The target is the restriction endonuclease BglII, a bacterial enzyme that cuts DNA at a specific sequence. The site is a largely helical surface near the N-terminus of the chain shown, and the binder is a nanobody (VHH). All structures and outcomes here come from prediction, not from measured binding.

Target sequence: MIQWQYFPKSDAAPPIAADVIAAFESATSSIDSSRHTLGSNSVLAAITPQLQAAGFMVETGKKAADKISVPVLFGLNGQLEKSFDADAYHADSGLVLEVEAGRAVANNQFLKDLFQACMMHNVYYLAIAVRNDYRGSSDFDAVLRFFDTMYASNRLSLPLKGILVIGY

Starting nanobody: EVQLVESGGGLVQAGGSLGLSCSASGLTVSTGRDGWYRQAPGKQREFVARINPGGGTIYADTVKGRFTISRDNAKNTVYLQMNSLKPEDTAVYYCSSWQETGRQYWGQGTLVTVSS

This is the structural model for those sequences.
Amino acid sequence: MIQWQYFPKSDAAPPIAADVIAAFESATSSIDSSRHTLGSNSVLAAITPQLQAAGFMVETGKKAADKISVPVLFGLNGQLEKSFDADAYHADSGLVLEVEAGRAVANNQFLKDLFQACMMHNVYYLAIAVRNDYRGSSDFDAVLRFFDTMYASNRLSLPLKGILVIGY
Amino acid sequence: EVQLVESGGGLVQAGGSLGLSCSASGLTVSTGRDGWYRQAPGKQREFVARINPGGGTIYADTVKGRFTISRDNAKNTVYLQMNSLKPEDTAVYYCSSWQETGRQYWGQGTLVTVSS
């Protein structure tokens, strides 16, 4: 079952969030973490056609030409100086999608995703997809608890309009 | 008041076809992400199909190629054409609409029974 939560809870999710959620929902039978143990690249591959139909650029491989590079810094004469890679990117809305598998919480990959998204040029939304079930525990619930705390504490000012957490 | 009202459900033989309609009032389907979900007895609600404001469609892998979602903006109505029906398609079918406001609305459901 695909689950999701948008943050801050005081805002409604933007329209592009519905397209991301539908991409995961369409592939539930093949990616559901209660029945499957796919790596993040396999999950991304399963939803790629639906993301592309919604206007996303999606990482297709590990070579530089296959990566989705999102600008961070511009140098002399406007040349690109620094970028970060994203799993998928919807330029018109400024939404970056990151798909994590079993290391989302244990290795703090969702925090790296958050930190990087906050530095990306013209990125206003982050979608993080994590497993509902990983060896009997829920990364989705752990990530939700973290973002509940982060927003309720109100001590961080993020450049993001919102964060969508998806449990697959 | 917002209402989504499903119709067209019923009993059909395996291999047959059935068309569902979702009539909307209090909201506009042309600006929504409108869709269908279904829930079989004892199971969780699952995604079936969605149509976006620009006309783009998304289908669950389990129905792709057999079901077609469409929309008539003049009638404020969303349709689901179901072909090559299987007993596994037996469920209560719910219309939904995700509006630009971020609100998601649901109908009351219509029962589809596919007999072998």

Numbering is sequential along each chain, with no antibody scheme applied. Mutations are always in the binder, and each variant is built on and compared with the reference, the best design so far.

At the start, binder Arg33 (CDR1) forms a salt bridge with target Asp19 and a hydrogen bond to the Pro15 backbone. Binder Trp98 (CDR3) lies against target Trp4, Ala18 and Ile21. Framework residues Tyr37, Phe47 and Asp61 meet target Glu25 and Ser26.

## Variant 1

With R50K+I58G, both in CDR2, predicted affinity falls sharply. In the reference, Arg50 hydrogen-bonds to the backbone of target Ala18 and touches Ala22, while Ile58 rests against target Gln50. The variant cannot be placed reliably, so its contacts are unknown. Losing the guanidinium group, the isoleucine side chain or both may be responsible.

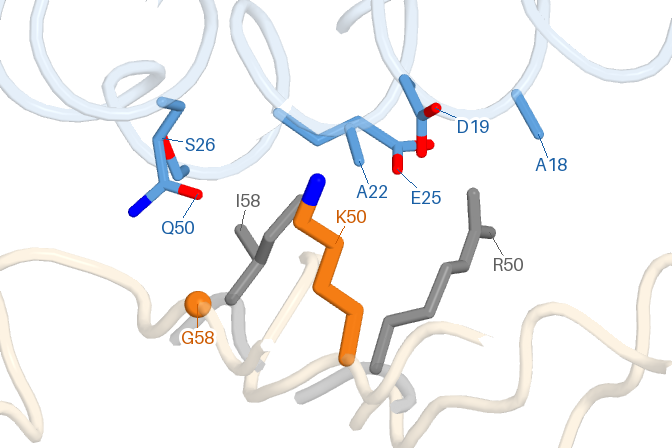
R50K+I58G near target Ala18, Ala22 and Gln50, with old side chains gray, new ones orange and target residues blue. Here and below, any dashes link polar atoms that lie close in one sampled model; only those that persist from model to model count as bonds in the text.

## Variant 2

R33W+N52L+T101V is strongly disfavored by the calculation, and no dependable complex emerges. Binder Asn52 and Thr101 only graze target Asp19 and Ala12, respectively. Arg33 is the likelier loss, since tryptophan cannot reproduce its salt bridge.

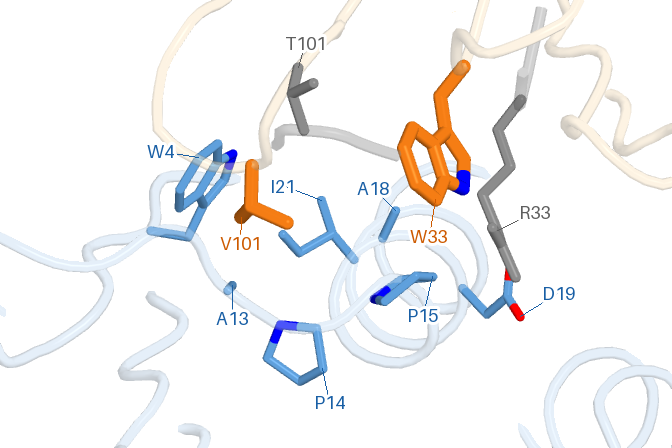
R33W and T101V near target Pro15, Ala18 and Asp19.

## Variant 3

R33P+Y59Q+T101S scores far below the reference, again with an uncertain binding geometry. Binder Tyr59 and Thr101 have only marginal contacts to give up. Proline at 33 has neither the charge for target Asp19 nor a donor for the Pro15 backbone, which plausibly explains much of the drop.

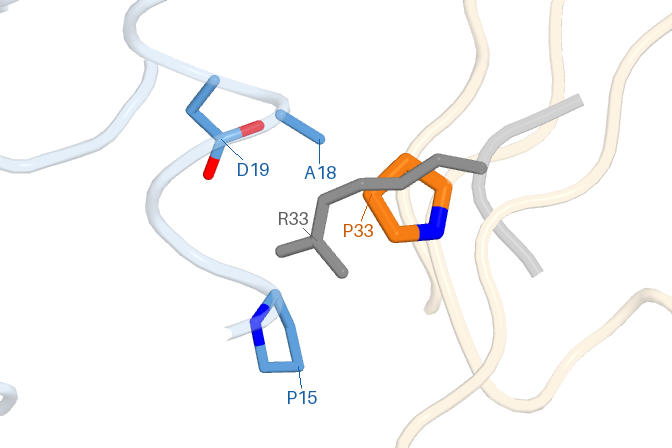
R33P beside target Pro15, Ala18 and Asp19.

## Variant 4

Predicted binding is improved by G56N+I58M+Y59L. Met58 keeps the contact with target Gln50 and extends to Asp19 and Ala22. Leu59 makes a backbone hydrogen bond to target Gln50, and Asn56 brushes Ala53 where glycine had no steady partner. Broader CDR2 coverage may account for the gain, although no mutation is isolated. This variant becomes the reference.

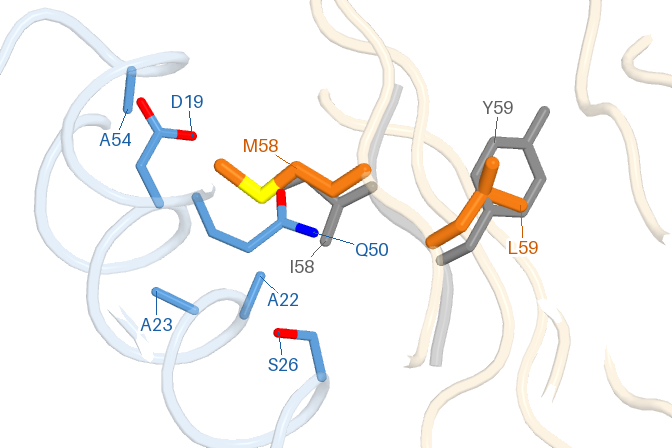
I58M and Y59L near target Asp19, Ala22, Ser26 and Gln50.

## Variant 5

R50F alone makes predicted affinity rise steeply. In the current reference, Arg50 hydrogen-bonds to the target Ala18 backbone and forms a salt bridge with Asp19. Phenylalanine gives up both and lies across Ala18, Asp19 and Ala22. Its neighbors also gain contacts: Arg33 with target Ala18, Asn56 with Ala53 and Met58 with Ala23.

Alanines leave a helix face flat and nonpolar, which probably suits an aromatic ring better than a charged group that is costly to desolvate. R50F is carried forward.

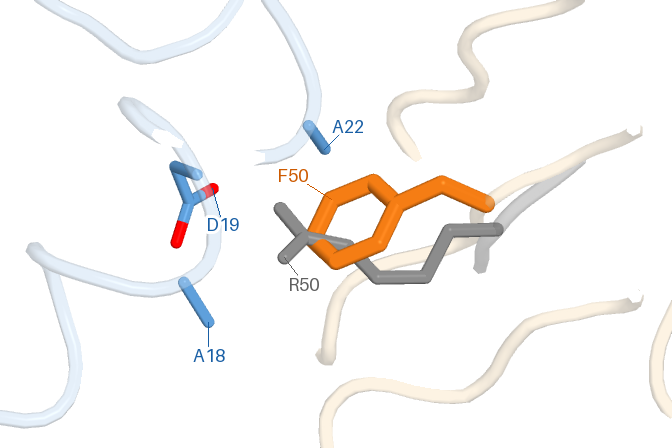
R50F against target Ala18, Asp19 and Ala22.

## Variant 6

N52I+M58F+L59W is computed to be unfavorable. Binder Asn52, which now hydrogen-bonds to target Asp19, gives way to an isoleucine that touches Ala54 instead, and Arg33 loses its Ala18 contact. Phe58 meets the same residues as methionine, and Trp59 stays peripheral. The missing hydrogen bond is a reasonable suspect.

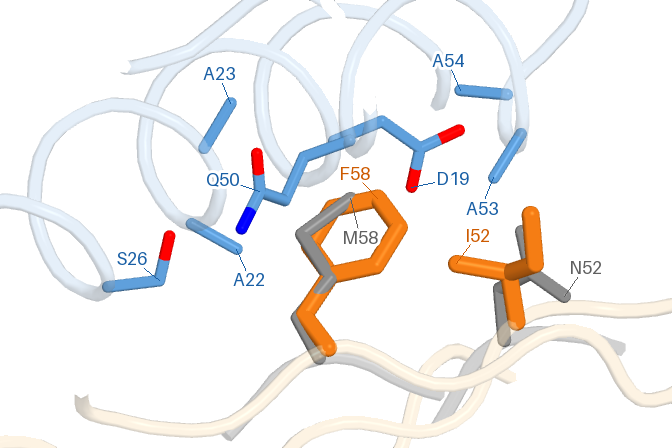
M58F and N52I near target Asp19, Ala22, Gln50 and Ala54.

## Variant 7

Predicted binding is greatly reduced by N56M+M58Q+W98V, and the model finds no trustworthy placement. Valine is much smaller than Trp98, which spans target Trp4, Ala13, Ala18 and Ile21. Glutamine at 58 puts a polar group where methionine covers Ala22 and Ala23. Either could matter, as could replacing Asn56 beside target Ala53.

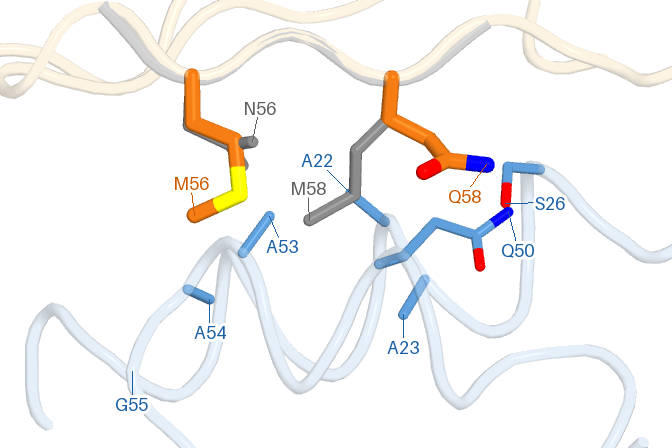
M58Q and N56M, laid onto the reference pose, near target Ala22, Gln50 and Ala53.

## Variant 8

F50R+M58I+R103Q scores well below the reference, a large loss. Arg50 regains its hydrogen bond to the target Ala18 backbone, but the Arg33–Ala18 and Asn56–Ala53 contacts that came with phenylalanine disappear. Ile58 reaches only target Ala22 and Gln50, and CDR3 position 103 has no steady partner before or after. Given variant 5, the reversal at 50 is the probable cause.

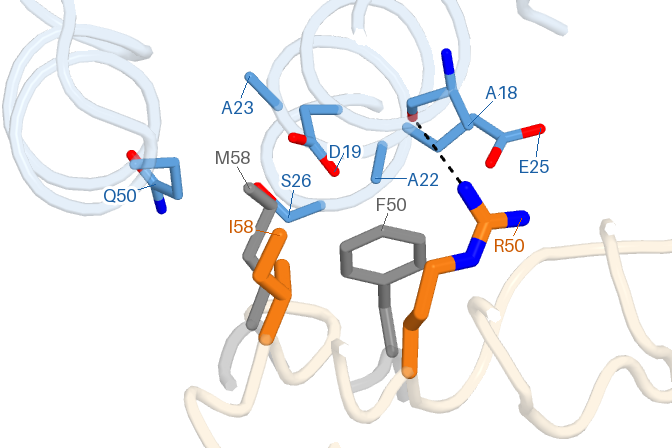
M58I and F50R near target Ala18, Asp19, Ala22 and Gln50.

## Variant 9

For F50M+N56I+G102I, predicted affinity falls a long way. Met50 retains only target Ala22, leaving Ala18 and Asp19. Ile56 still meets Ala53, and Ile102 merely skims Ala13. Hydrophobicity alone may be insufficient at 50, where a flexible chain covers less than the ring.

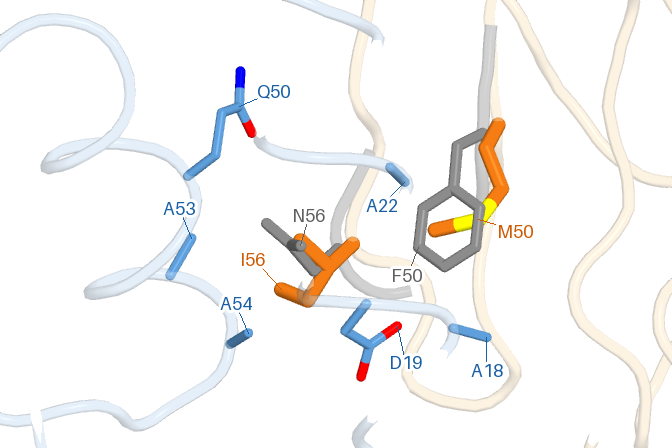
F50M and N56I near target Ala18, Ala22 and Ala53.

## Variant 10

The calculation heavily disfavors R33N+W98F and leaves its orientation unresolved. Asparagine is short and neutral, so it cannot form the salt bridge with target Asp19. Phenylalanine offers less surface than tryptophan to target Trp4 and Ile21. The two effects cannot be separated.

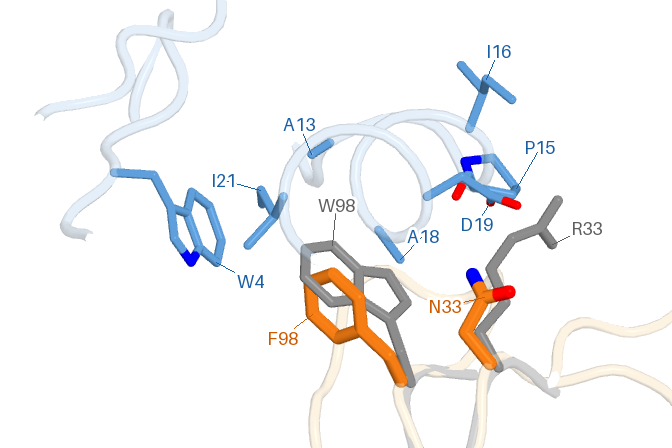
W98F and R33N, laid onto the reference pose, near target Trp4, Pro15, Asp19 and Ile21.

## Variant 11

W98M reduces predicted binding. Methionine keeps target Ala18 but loses Trp4, Ala13 and Ile21. As the only mutation, it suggests that this nonpolar patch needs the breadth of the indole ring.

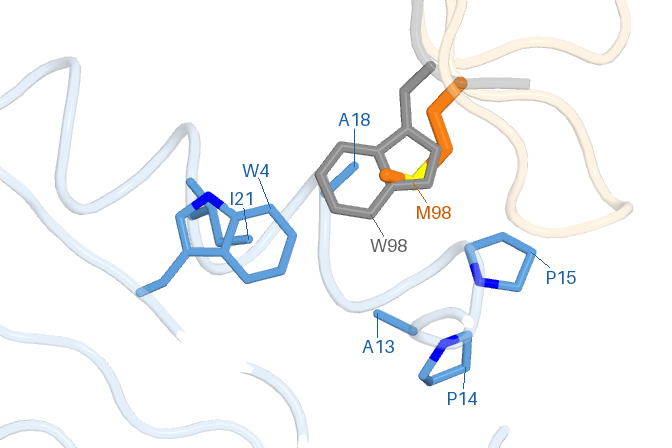
W98M near target Trp4, Ala13, Ala18 and Ile21.

## Variant 12

F50K+M58W+L59Q is computed to be highly unfavorable. Lys50 touches only target Ala22. Trp58 sits against Gln50 and Ala54 rather than Asp19, Ala22 and Ala23, while Gln59 remains marginal. Binder Asn52 also loses its hydrogen bond to Asp19. Together, the mutations appear to uncover the alanine-rich helix face.

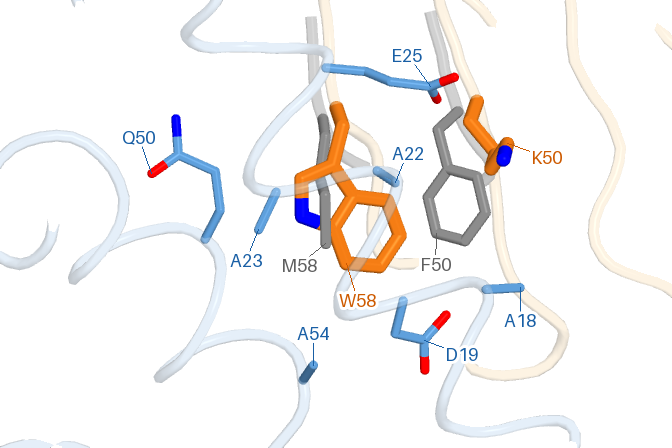
M58W and F50K near target Ala18, Ala22, Gln50 and Ala54.

## Variant 13

Predicted affinity falls substantially with F50H+N52H+L59R. His50 still contacts target Ala18 and Ala22, both histidines hydrogen-bond to Asp19, and Arg59 hardly reaches Ser26. These contacts do not explain the loss, though a more polar ring at 50 may suit the alanines less well.

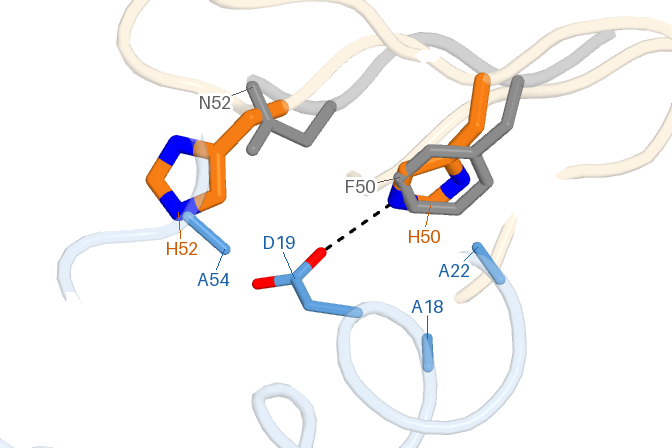
F50H and N52H near target Ala18, Asp19 and Ala22.

## Variant 14

M58I+R103Q scores above the reference and replaces it. Ile58 keeps target Ala22 and Gln50 but drops Asp19 and Ala23, and Gln103, like the arginine before it, has no steady target contact. The gain is not evident from the contacts and cannot be assigned to either mutation. Variant 8 differs from this design only by arginine at 50, which ties its large predicted loss to F50R.

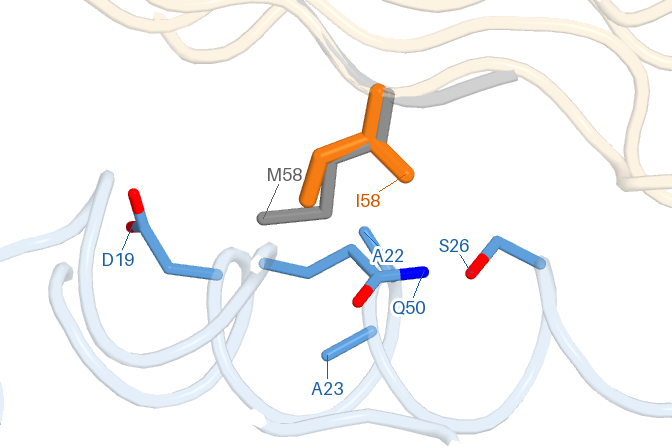
M58I near target Asp19, Ala22, Ala23 and Gln50.

## Variant 15

With R33H+N56R+L59A, predicted binding is severely reduced. His33 still touches target Pro15 and Ala18, but it exchanges the Asp19 salt bridge for a hydrogen bond and loses the bond to the Pro15 backbone. Arg56 preserves the hydrogen bond that Asn56 now makes to the target Ala53 backbone, and Ala59 stays peripheral. Position 33 is therefore the likeliest source.

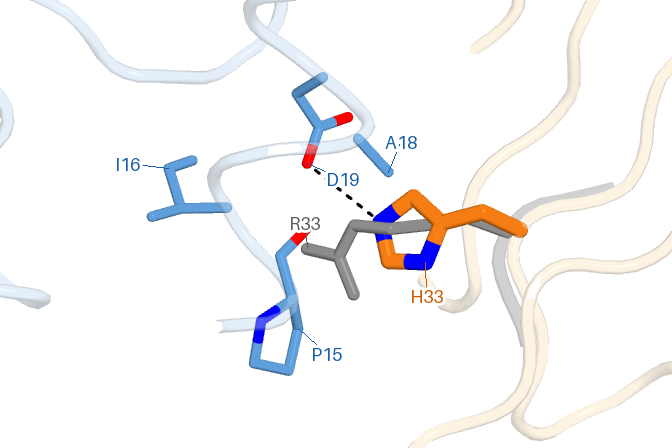
R33H beside target Pro15, Ala18 and Asp19.

## Final design

The best design is variant 14, which carries R50F+G56N+Y59L+R103Q relative to the start, with position 58 back at isoleucine. It scores far above the starting nanobody, and its interface is predicted with confidence.

Final nanobody: EVQLVESGGGLVQAGGSLGLSCSASGLTVSTGRDGWYRQAPGKQREFVAFINPGGNTILADTVKGRFTISRDNAKNTVYLQMNSLKPEDTAVYYCSSWQETGQQYWGQGTLVTVSS

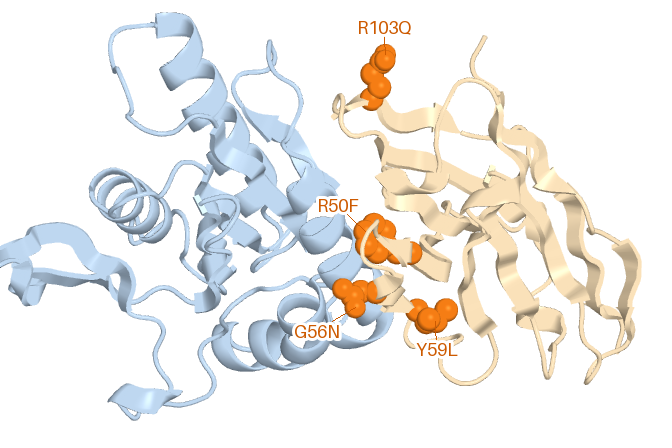
The final complex, with the target pale blue, the binder pale orange and side chains that differ from the start as orange spheres.

The predictions favor broad rings on this target's nonpolar surfaces: phenylalanine at binder position 50, over target Ala18, Asp19 and Ala22, and tryptophan at 98, against target Trp4, Ala13, Ala17, Ala18 and Ile21. Single-residue comparisons support both choices.

They also favor polar partners for target Asp19, namely arginine at 33 and asparagine at 52. Every variant replacing either scores lower, though always with other mutations present. Isoleucine or methionine suits position 58, beside target Ala22 and Gln50, and Asn56 can bond to the target Ala53 backbone. Framework residues Tyr37, Gln44, Phe47 and Asp61 complete the interface at target Met1, Ala22, Glu25 and Ser26, but are never varied.

The calculations argue against charged, polar or flexible side chains at 50, smaller ones at 98, and loss of the long cation at 33. Less conclusively, they discourage glycine, glutamine or bulky aromatics at 58.